# Shaping a nanobody against archaeal Rpo5

A tyrosine on one helix of Rpo5, a subunit of the archaeal DNA-directed RNA polymerase, is the landmark of the site studied here. An arginine sits next to it, and a strand and nearby loops complete the surface.

Target sequence: MSEEPETVQVFNVLNHELVPVHEVLDEDEAKALMARYGVKEDQLPKIQVADPAARAAGARPGDIIRVVRMSPTAGKAVAYRFVVEY

Starting nanobody: QVQLVESGGGLVQAGGSLRLSCAASGNNFSIISMGWYRQTPGSQRELVATIKDLRTNYAGNTNYVDSVKGRFTISGDNAKNTVYLQMSSLKPEDTAVYYCNLLALIIATMEEKNYWGQGTQVTVSS

The predicted pose of the binder on its target:
């Protein structure tokens, strides 16, 4: 259920259509991703742990997040980010 | 960055066969899946067959729409980043433009992207 987009409800940001779904990968999923594509954690694009969507997903530094955007015109788009705290 | 090169379409008599090929080229991507879709005028593009990872030796890596099962075979050559569609026992209703699809992971951004070929016409005469 979407919340009203004009409210300051950062904990509900995951429900807004224009904000991608953020999902923390478990340890086995993260290892499988890195092994399959031949990448290490330091080669992944980063997201701050303070990012509202990362916070709402319960991410901690060292986690990998799968970012899924659904669009009526573009369809499903998936990206991966490594969670950092600078 | 990623290009698809399709070949193999044409005109064939009902009951005949054709083989479509699609090669993916470029750098810094990994193939998640490749496949074939088809479209007739006035209709939406429909899935025909997909193959994951282009490796053909594990269970469940292919999928087919029911209307082509037993007649079409999708296969891959991982070394060439190429997918094939062997079409047998062709029927007039198989007439369509066939499009190659690539779902790739772009390593530099760790983003999944879809790529489409320009399409190749398959015409099956009765």
């Amino acid at each position: 259920m979407s919340e009203e987009p004009e409210t300051v409800q950062v904990f509900n940001v995951l429900n807004h259509e224009l904000v991608p779904v953020h999902e923390v990968l478990d340890e086995d999923e993260a290892k499988a991703l890195m092994a399959r594509y031949g990448v290490k954690e330091d080669q992944l694009p980063k997201i701050q742990v303070a990012d509202p969507a990362a916070r709402a997903a319960g991410a901690r530094p060292g986690d990998i997040i799968r970012v899924v955007r659904m669009s009526p015109t573009a369809g499903k788009a998936v990206a991966y980010r490594f969670v950092v705290e600078y | 960055q990623v290009q698809l090169v399709e070949s193999g379409g044409g005109l064939v008599q009902a009951g005949g066969s054709l083989r479509l090929s699609c090669a993916a080229s470029g750098n810094n991507f990994s193939i998640i899946s490749m496949g074939w879709y088809r479209q007739t005028p006035g209709s939406q593009r429909e899935l025909v067959a997909t193959i994951k990872d282009l490796r053909t030796n594990y269970a469940g890596n292919t999928n087919y729409v029911d209307s082509v099962k037993g007649r079409f075979t999708i296969s891959g050559d991982n070394a060439k980043n190429t997918v094939y569609l062997q079409m047998s026992s062709l029927k007039p209703e198989d007439t369509a433009v066939y499009y190659c699809n690539l779902l790739a992971l772009i390593i530099a951004t760790m983003e999944e992207k879809n790529y489409w070929g320009q399409g190749t016409q398959v015409t099956v005469s009765s």

Numbering runs sequentially along each chain, without an antibody scheme. All structures, and every rise or fall in binding, are computed predictions that no measurement has confirmed.

Initially, the binder's CDR1 and CDR2 loops meet the target helix: S30 rests on the tyrosine, Y37, and D53 forms a salt bridge with the arginine, R36. CDR3 runs along the target strand from V78 to R81, where the binder's M110 pairs backbone to backbone with Y80 and packs against it, V39, L44 and P45. Each trial changes the binder and is compared with the working design, the best so far.

## 1. S30I

Isoleucine replaces the small, polar CDR1 serine that lies against the target's Y37. The variant ranks lower, and its position on the target is uncertain. Isoleucine branches close to the backbone, a shape that may fit poorly beside the ring.

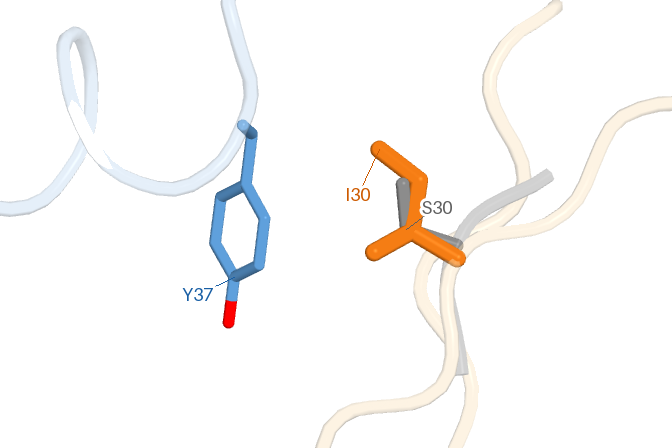
S30I beside Y37, with the old side chain in gray, the new one in orange and the target in blue. In every panel, a dashed line is a polar contact in that particular model; the description keeps to bonds found in a majority of the models.

## 2. E111D

In CDR3, E111 packs on the target's A79 and forms a salt bridge with R81. Computed binding goes down with aspartate, and no reliable pose emerges. The charge is preserved, so the shorter side chain probably lacks the necessary reach.

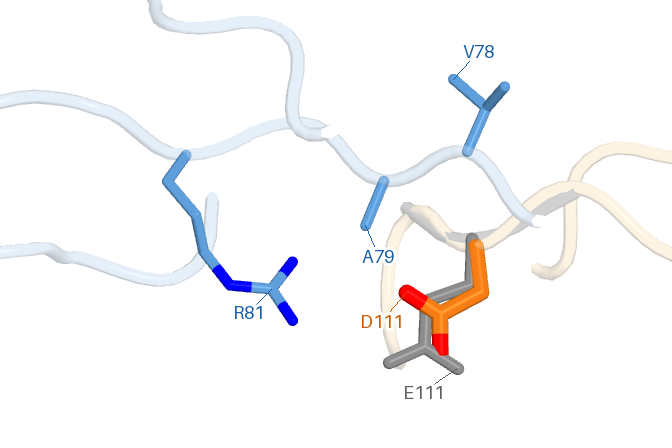
E111D with the target's V78, A79 and R81.

## 3. I32D

This swap puts an acid in place of a CDR1 isoleucine that only grazes the target's R36 and Y37. The modelled interface deteriorates, leaving no dependable placement. An acid near an arginine is chemically reasonable, and the contacts do not explain the loss in this design.

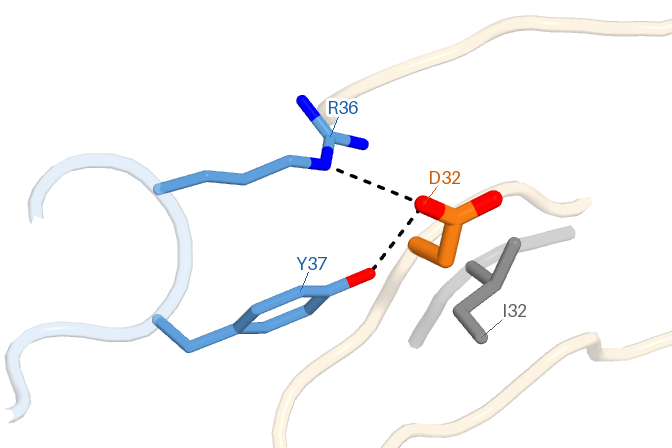
I32D near the target's R36 and Y37.

## 4. E112Y

The binder's E112, in CDR3, packs on the target's V78 and shares a backbone hydrogen bond with it. With tyrosine here, the design is far less likely to bind, by the model, and cannot be placed reliably. A bulky ring may disturb the pairing of the backbones.

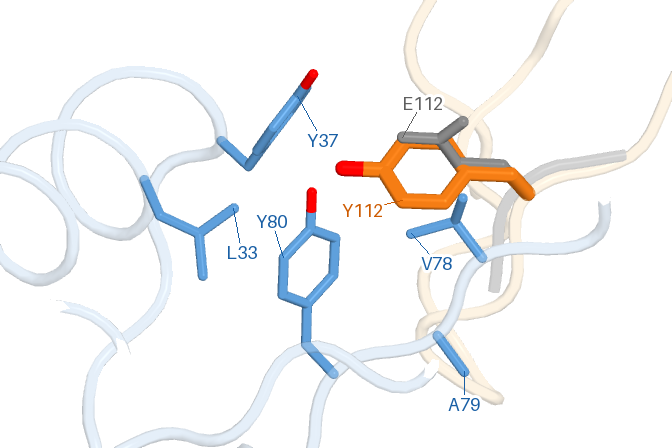
E112Y laid onto the earlier design's pose, with the target's L33, Y37, V78, A79 and Y80.

## 5. S30F

The serine touching the target's Y37 now becomes phenylalanine. The modelled interface improves, and the variant becomes the working design. F30 also packs on Y37, and its flat ring probably offers a broader surface than serine and a better shape than isoleucine.

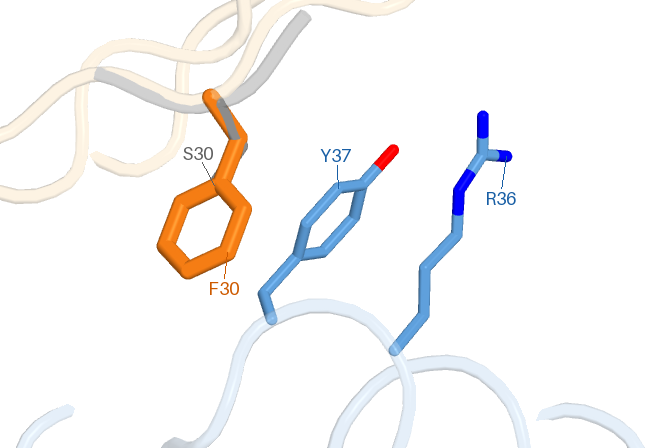
S30F with the target's R36 and Y37.

## 6. L54N

Asparagine takes the place of L54, a CDR2 residue without lasting contact with the target. Computed binding is essentially unchanged, and leucine stays. N54 makes no lasting contact either, which likely explains the tolerance.

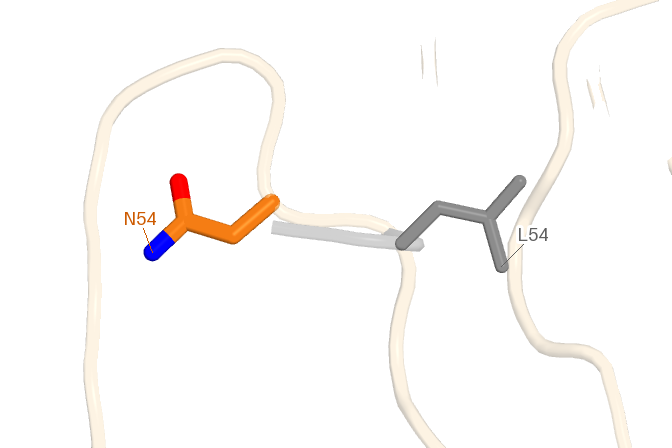
L54N, with the old binder laid onto the new pose and no target residue close enough to draw.

## 7. E111H

Histidine replaces the glutamate that lies on the target's A79 and pairs with R81. The design ranks far lower and has no trustworthy pose. With no negative charge, histidine presumably cannot sustain the salt bridge.

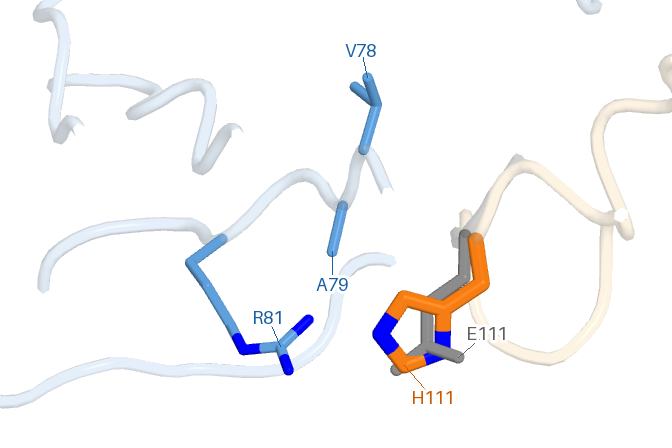
E111H alongside the target's V78, A79 and R81.

## 8. F30M and E111W

Methionine replaces the ring packed on the target's Y37, while tryptophan replaces the acid contacting A79 and R81. Computed binding goes down sharply, and the pose is unresolved. Losing the salt bridge is a plausible cause, as in trial 7, but the two swaps cannot be separated.

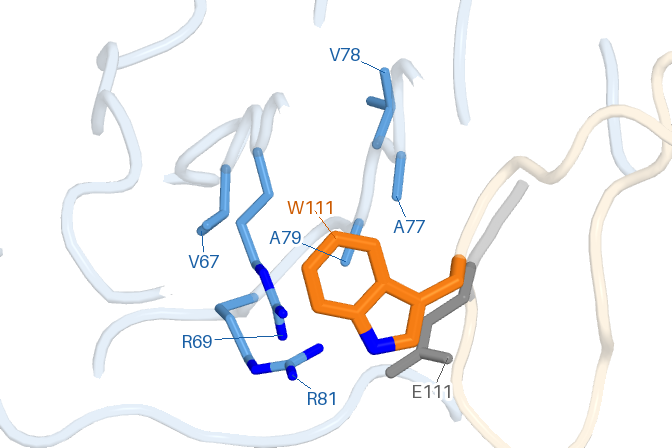
E111W with nearby target residues, including R69, A79 and R81.

## 9. F30W

The phenylalanine on the target's Y37 is enlarged to tryptophan. The modelled interface deteriorates badly, with no convincing placement. Being aromatic is apparently not enough: the double ring may be too large for a space that suits phenylalanine.

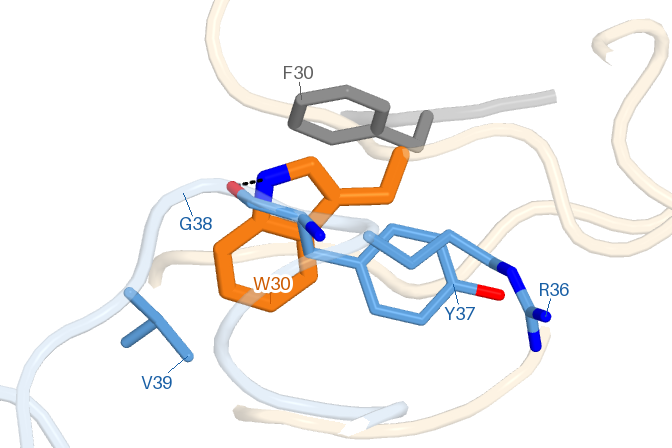
F30W beside the target's R36, Y37, G38 and V39.

## 10. I32L and I107T

The binder's I32 brushes the target's R36 and Y37, and I107, in CDR3, brushes Y37 and V39. Changing them to leucine and threonine makes the design much less likely to bind, by the model. The pose becomes doubtful, and such light contacts do not reveal which swap is responsible, or why.

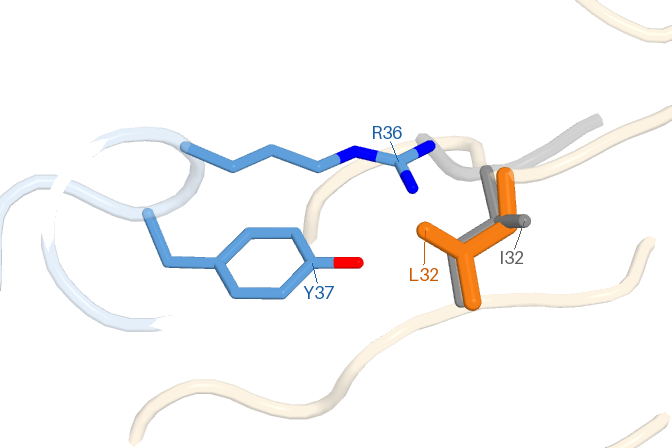
I32L near the target's R36 and Y37.

## 11. I32F

Phenylalanine is tried alone in place of the isoleucine skimming the target's R36 and Y37. The variant ranks far lower and finds no secure pose. The ring may crowd the helix while offering the arginine no complementary charge.

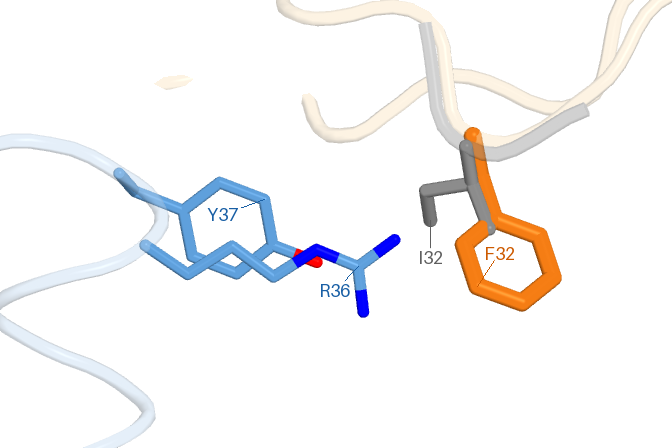
I32F with the target's R36 and Y37.

## 12. N114Y

Tyrosine replaces N114, a CDR3 residue that makes no consistent contact with the target. Computed binding goes up, and the swap joins F30 in the working design. Y114 packs on the target's K76. Its ring probably spans a gap that asparagine cannot, and lysine's long carbon chain is a suitable surface to rest on.

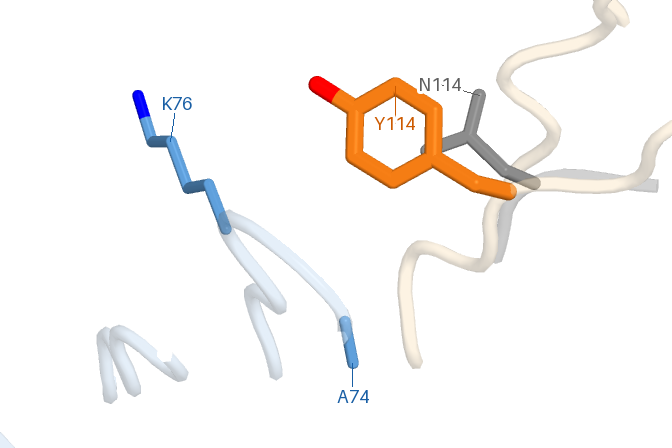
N114Y with the target's A74 and K76.

## 13. L105Y

L105, in CDR3, packs against the target's Y37 and Y80. When it becomes tyrosine, the modelled interface deteriorates severely and the binder's placement is uncertain. The space by these rings seems suited to a compact, nonpolar side chain.

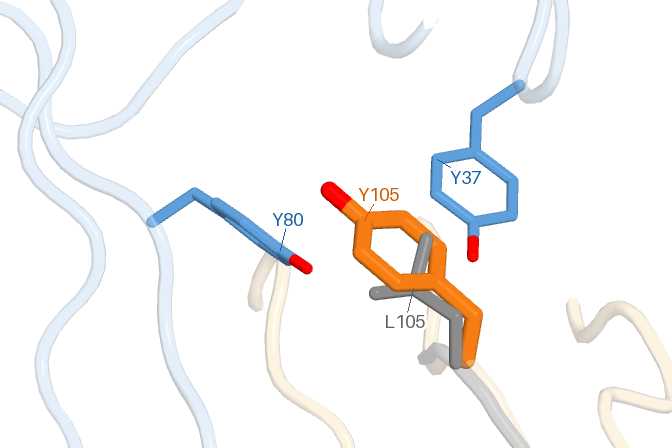
L105Y laid onto the earlier design's pose, with the target's Y37 and Y80.

## 14. L105N and Y114M

Asparagine replaces the leucine against the target's Y37 and Y80, and methionine replaces the tyrosine on K76. This design ranks far lower, without a credible pose. Either a polar group in a nonpolar contact or the loss of the ring could contribute.

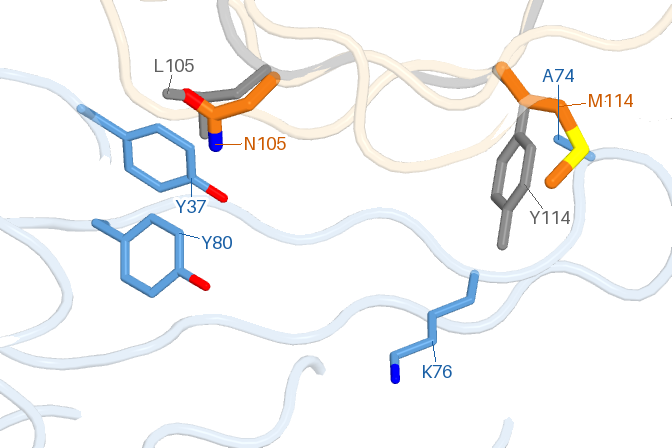
L105N and Y114M laid onto the earlier design's pose, with the target's Y37, A74, K76 and Y80.

## 15. I107W

Tryptophan replaces the isoleucine that lightly touches the target's Y37 and V39. Computed binding goes down steeply, and no clear pose remains. A light contact need not mean spare room, and the large ring may distort CDR3.

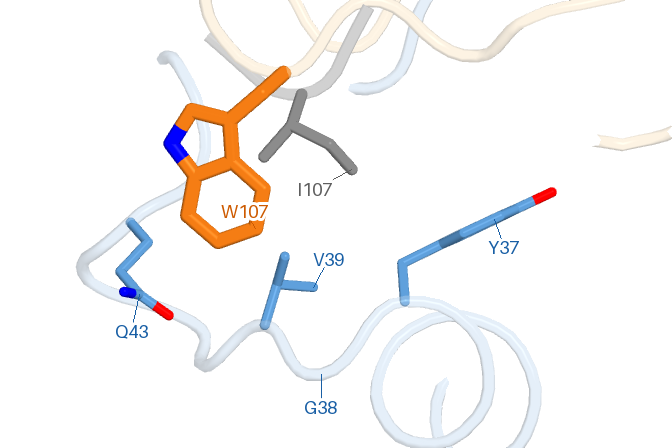
I107W near the target's Y37, G38, V39 and Q43.

## 16. I32D

Aspartate again replaces the isoleucine grazing the target's R36 and Y37, this time in a binder carrying F30 and Y114. The modelled interface improves greatly, and D32 enters the working design.

D32 forms a salt bridge with R36, and both hydrogen-bonds to and packs on Y37. Elsewhere, the binder's M110 gains contact with Y37, while E112 gains packing on the target's A77 and a further hydrogen bond to the V78 backbone. Since the same swap ranks lower in trial 3, its value depends on context. F30, Y114 or both may hold the binder where the acid can reach its partners.

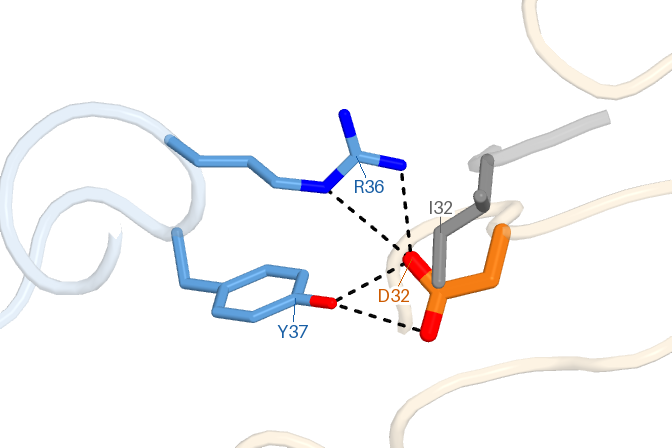
I32D with the target's R36 and Y37.

## 17. F30A and T109E

Alanine replaces F30, which now packs on the target's R36 as well as Y37. Glutamate replaces T109, a CDR3 residue whose backbone hydrogen-bonds to the target's R81. By the model, the result is far less likely to bind.

A30 touches only Y37, E109 keeps the backbone bond, and the pose shifts. The binder's E112 gains hydrogen bonds to Y37 and Y80 and packs on Y80, but the contacts that M110 and E112 gain in trial 16 disappear. Removing the ring may unseat the binder, although E109 could also contribute.

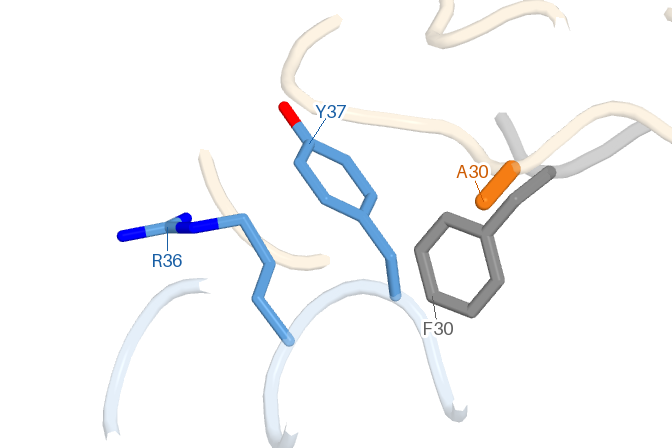
F30A beside the target's R36 and Y37.

## 18. R55L and E112Q

Leucine replaces R55, a CDR2 arginine in faint contact with the target's R36. Glutamine replaces E112, which packs on the target's A77 and V78 and hydrogen-bonds to the V78 backbone. The variant ranks higher, and both swaps are kept.

L55 has no persistent target contact, and Q112, similar in shape to glutamate, preserves the existing ones. Removing a positive charge near R36 may relieve repulsion, but neither swap can be credited alone.

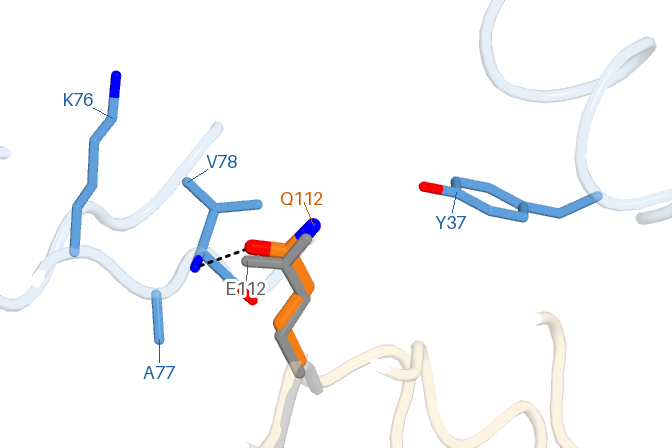
E112Q with the target's Y37, K76, A77 and V78.

## The resulting design

The best design overall carries S30F, I32D, R55L, E112Q and N114Y. It ranks far higher than the starting nanobody, and its interface is predicted with confidence. Here the binder's Y114 packs on the target's A74, G75 and K76 and hydrogen-bonds to the K76 backbone.

Final sequence: QVQLVESGGGLVQAGGSLRLSCAASGNNFFIDSMGWYRQTPGSQRELVATIKDLLTNYAGNTNYVDSVKGRFTISGDNAKNTVYLQMSSLKPEDTAVYYCNLLALIIATMEQKYYWGQGTQVTVSS

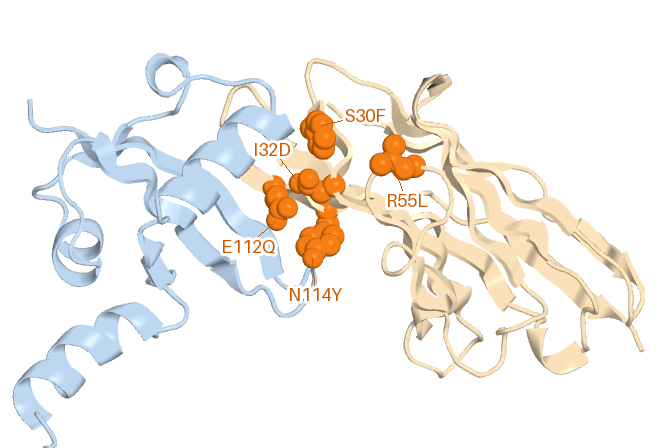
The whole final complex, with the target in pale blue, the binder in pale orange and side chains that differ from the start as orange spheres.

## What Rpo5 asks of a binder

At the target's helix, the predictions favor surrounding Y37 with well-sized nonpolar side chains: phenylalanine at binder position 30, leucine at 105 and methionine at 110, which also reaches V39, L44, P45 and Y80. The target's R36 is met by aspartates at 53 and 32, the latter favored only in the design that already has F30 and Y114.

Along the target's strand, they favor backbone hydrogen bonds from binder positions 109, 110 and 112, a glutamate at 111 long enough to reach R81, and glutamine or glutamate at 112. A tyrosine at 114 extends the interface over the target's A74 to K76.

The predictions disfavor shortening or removing the acid at 111, isoleucine or tryptophan at 30, and added bulk in the form of phenylalanine at 32, tyrosine at 105 or 112, or tryptophan at 107.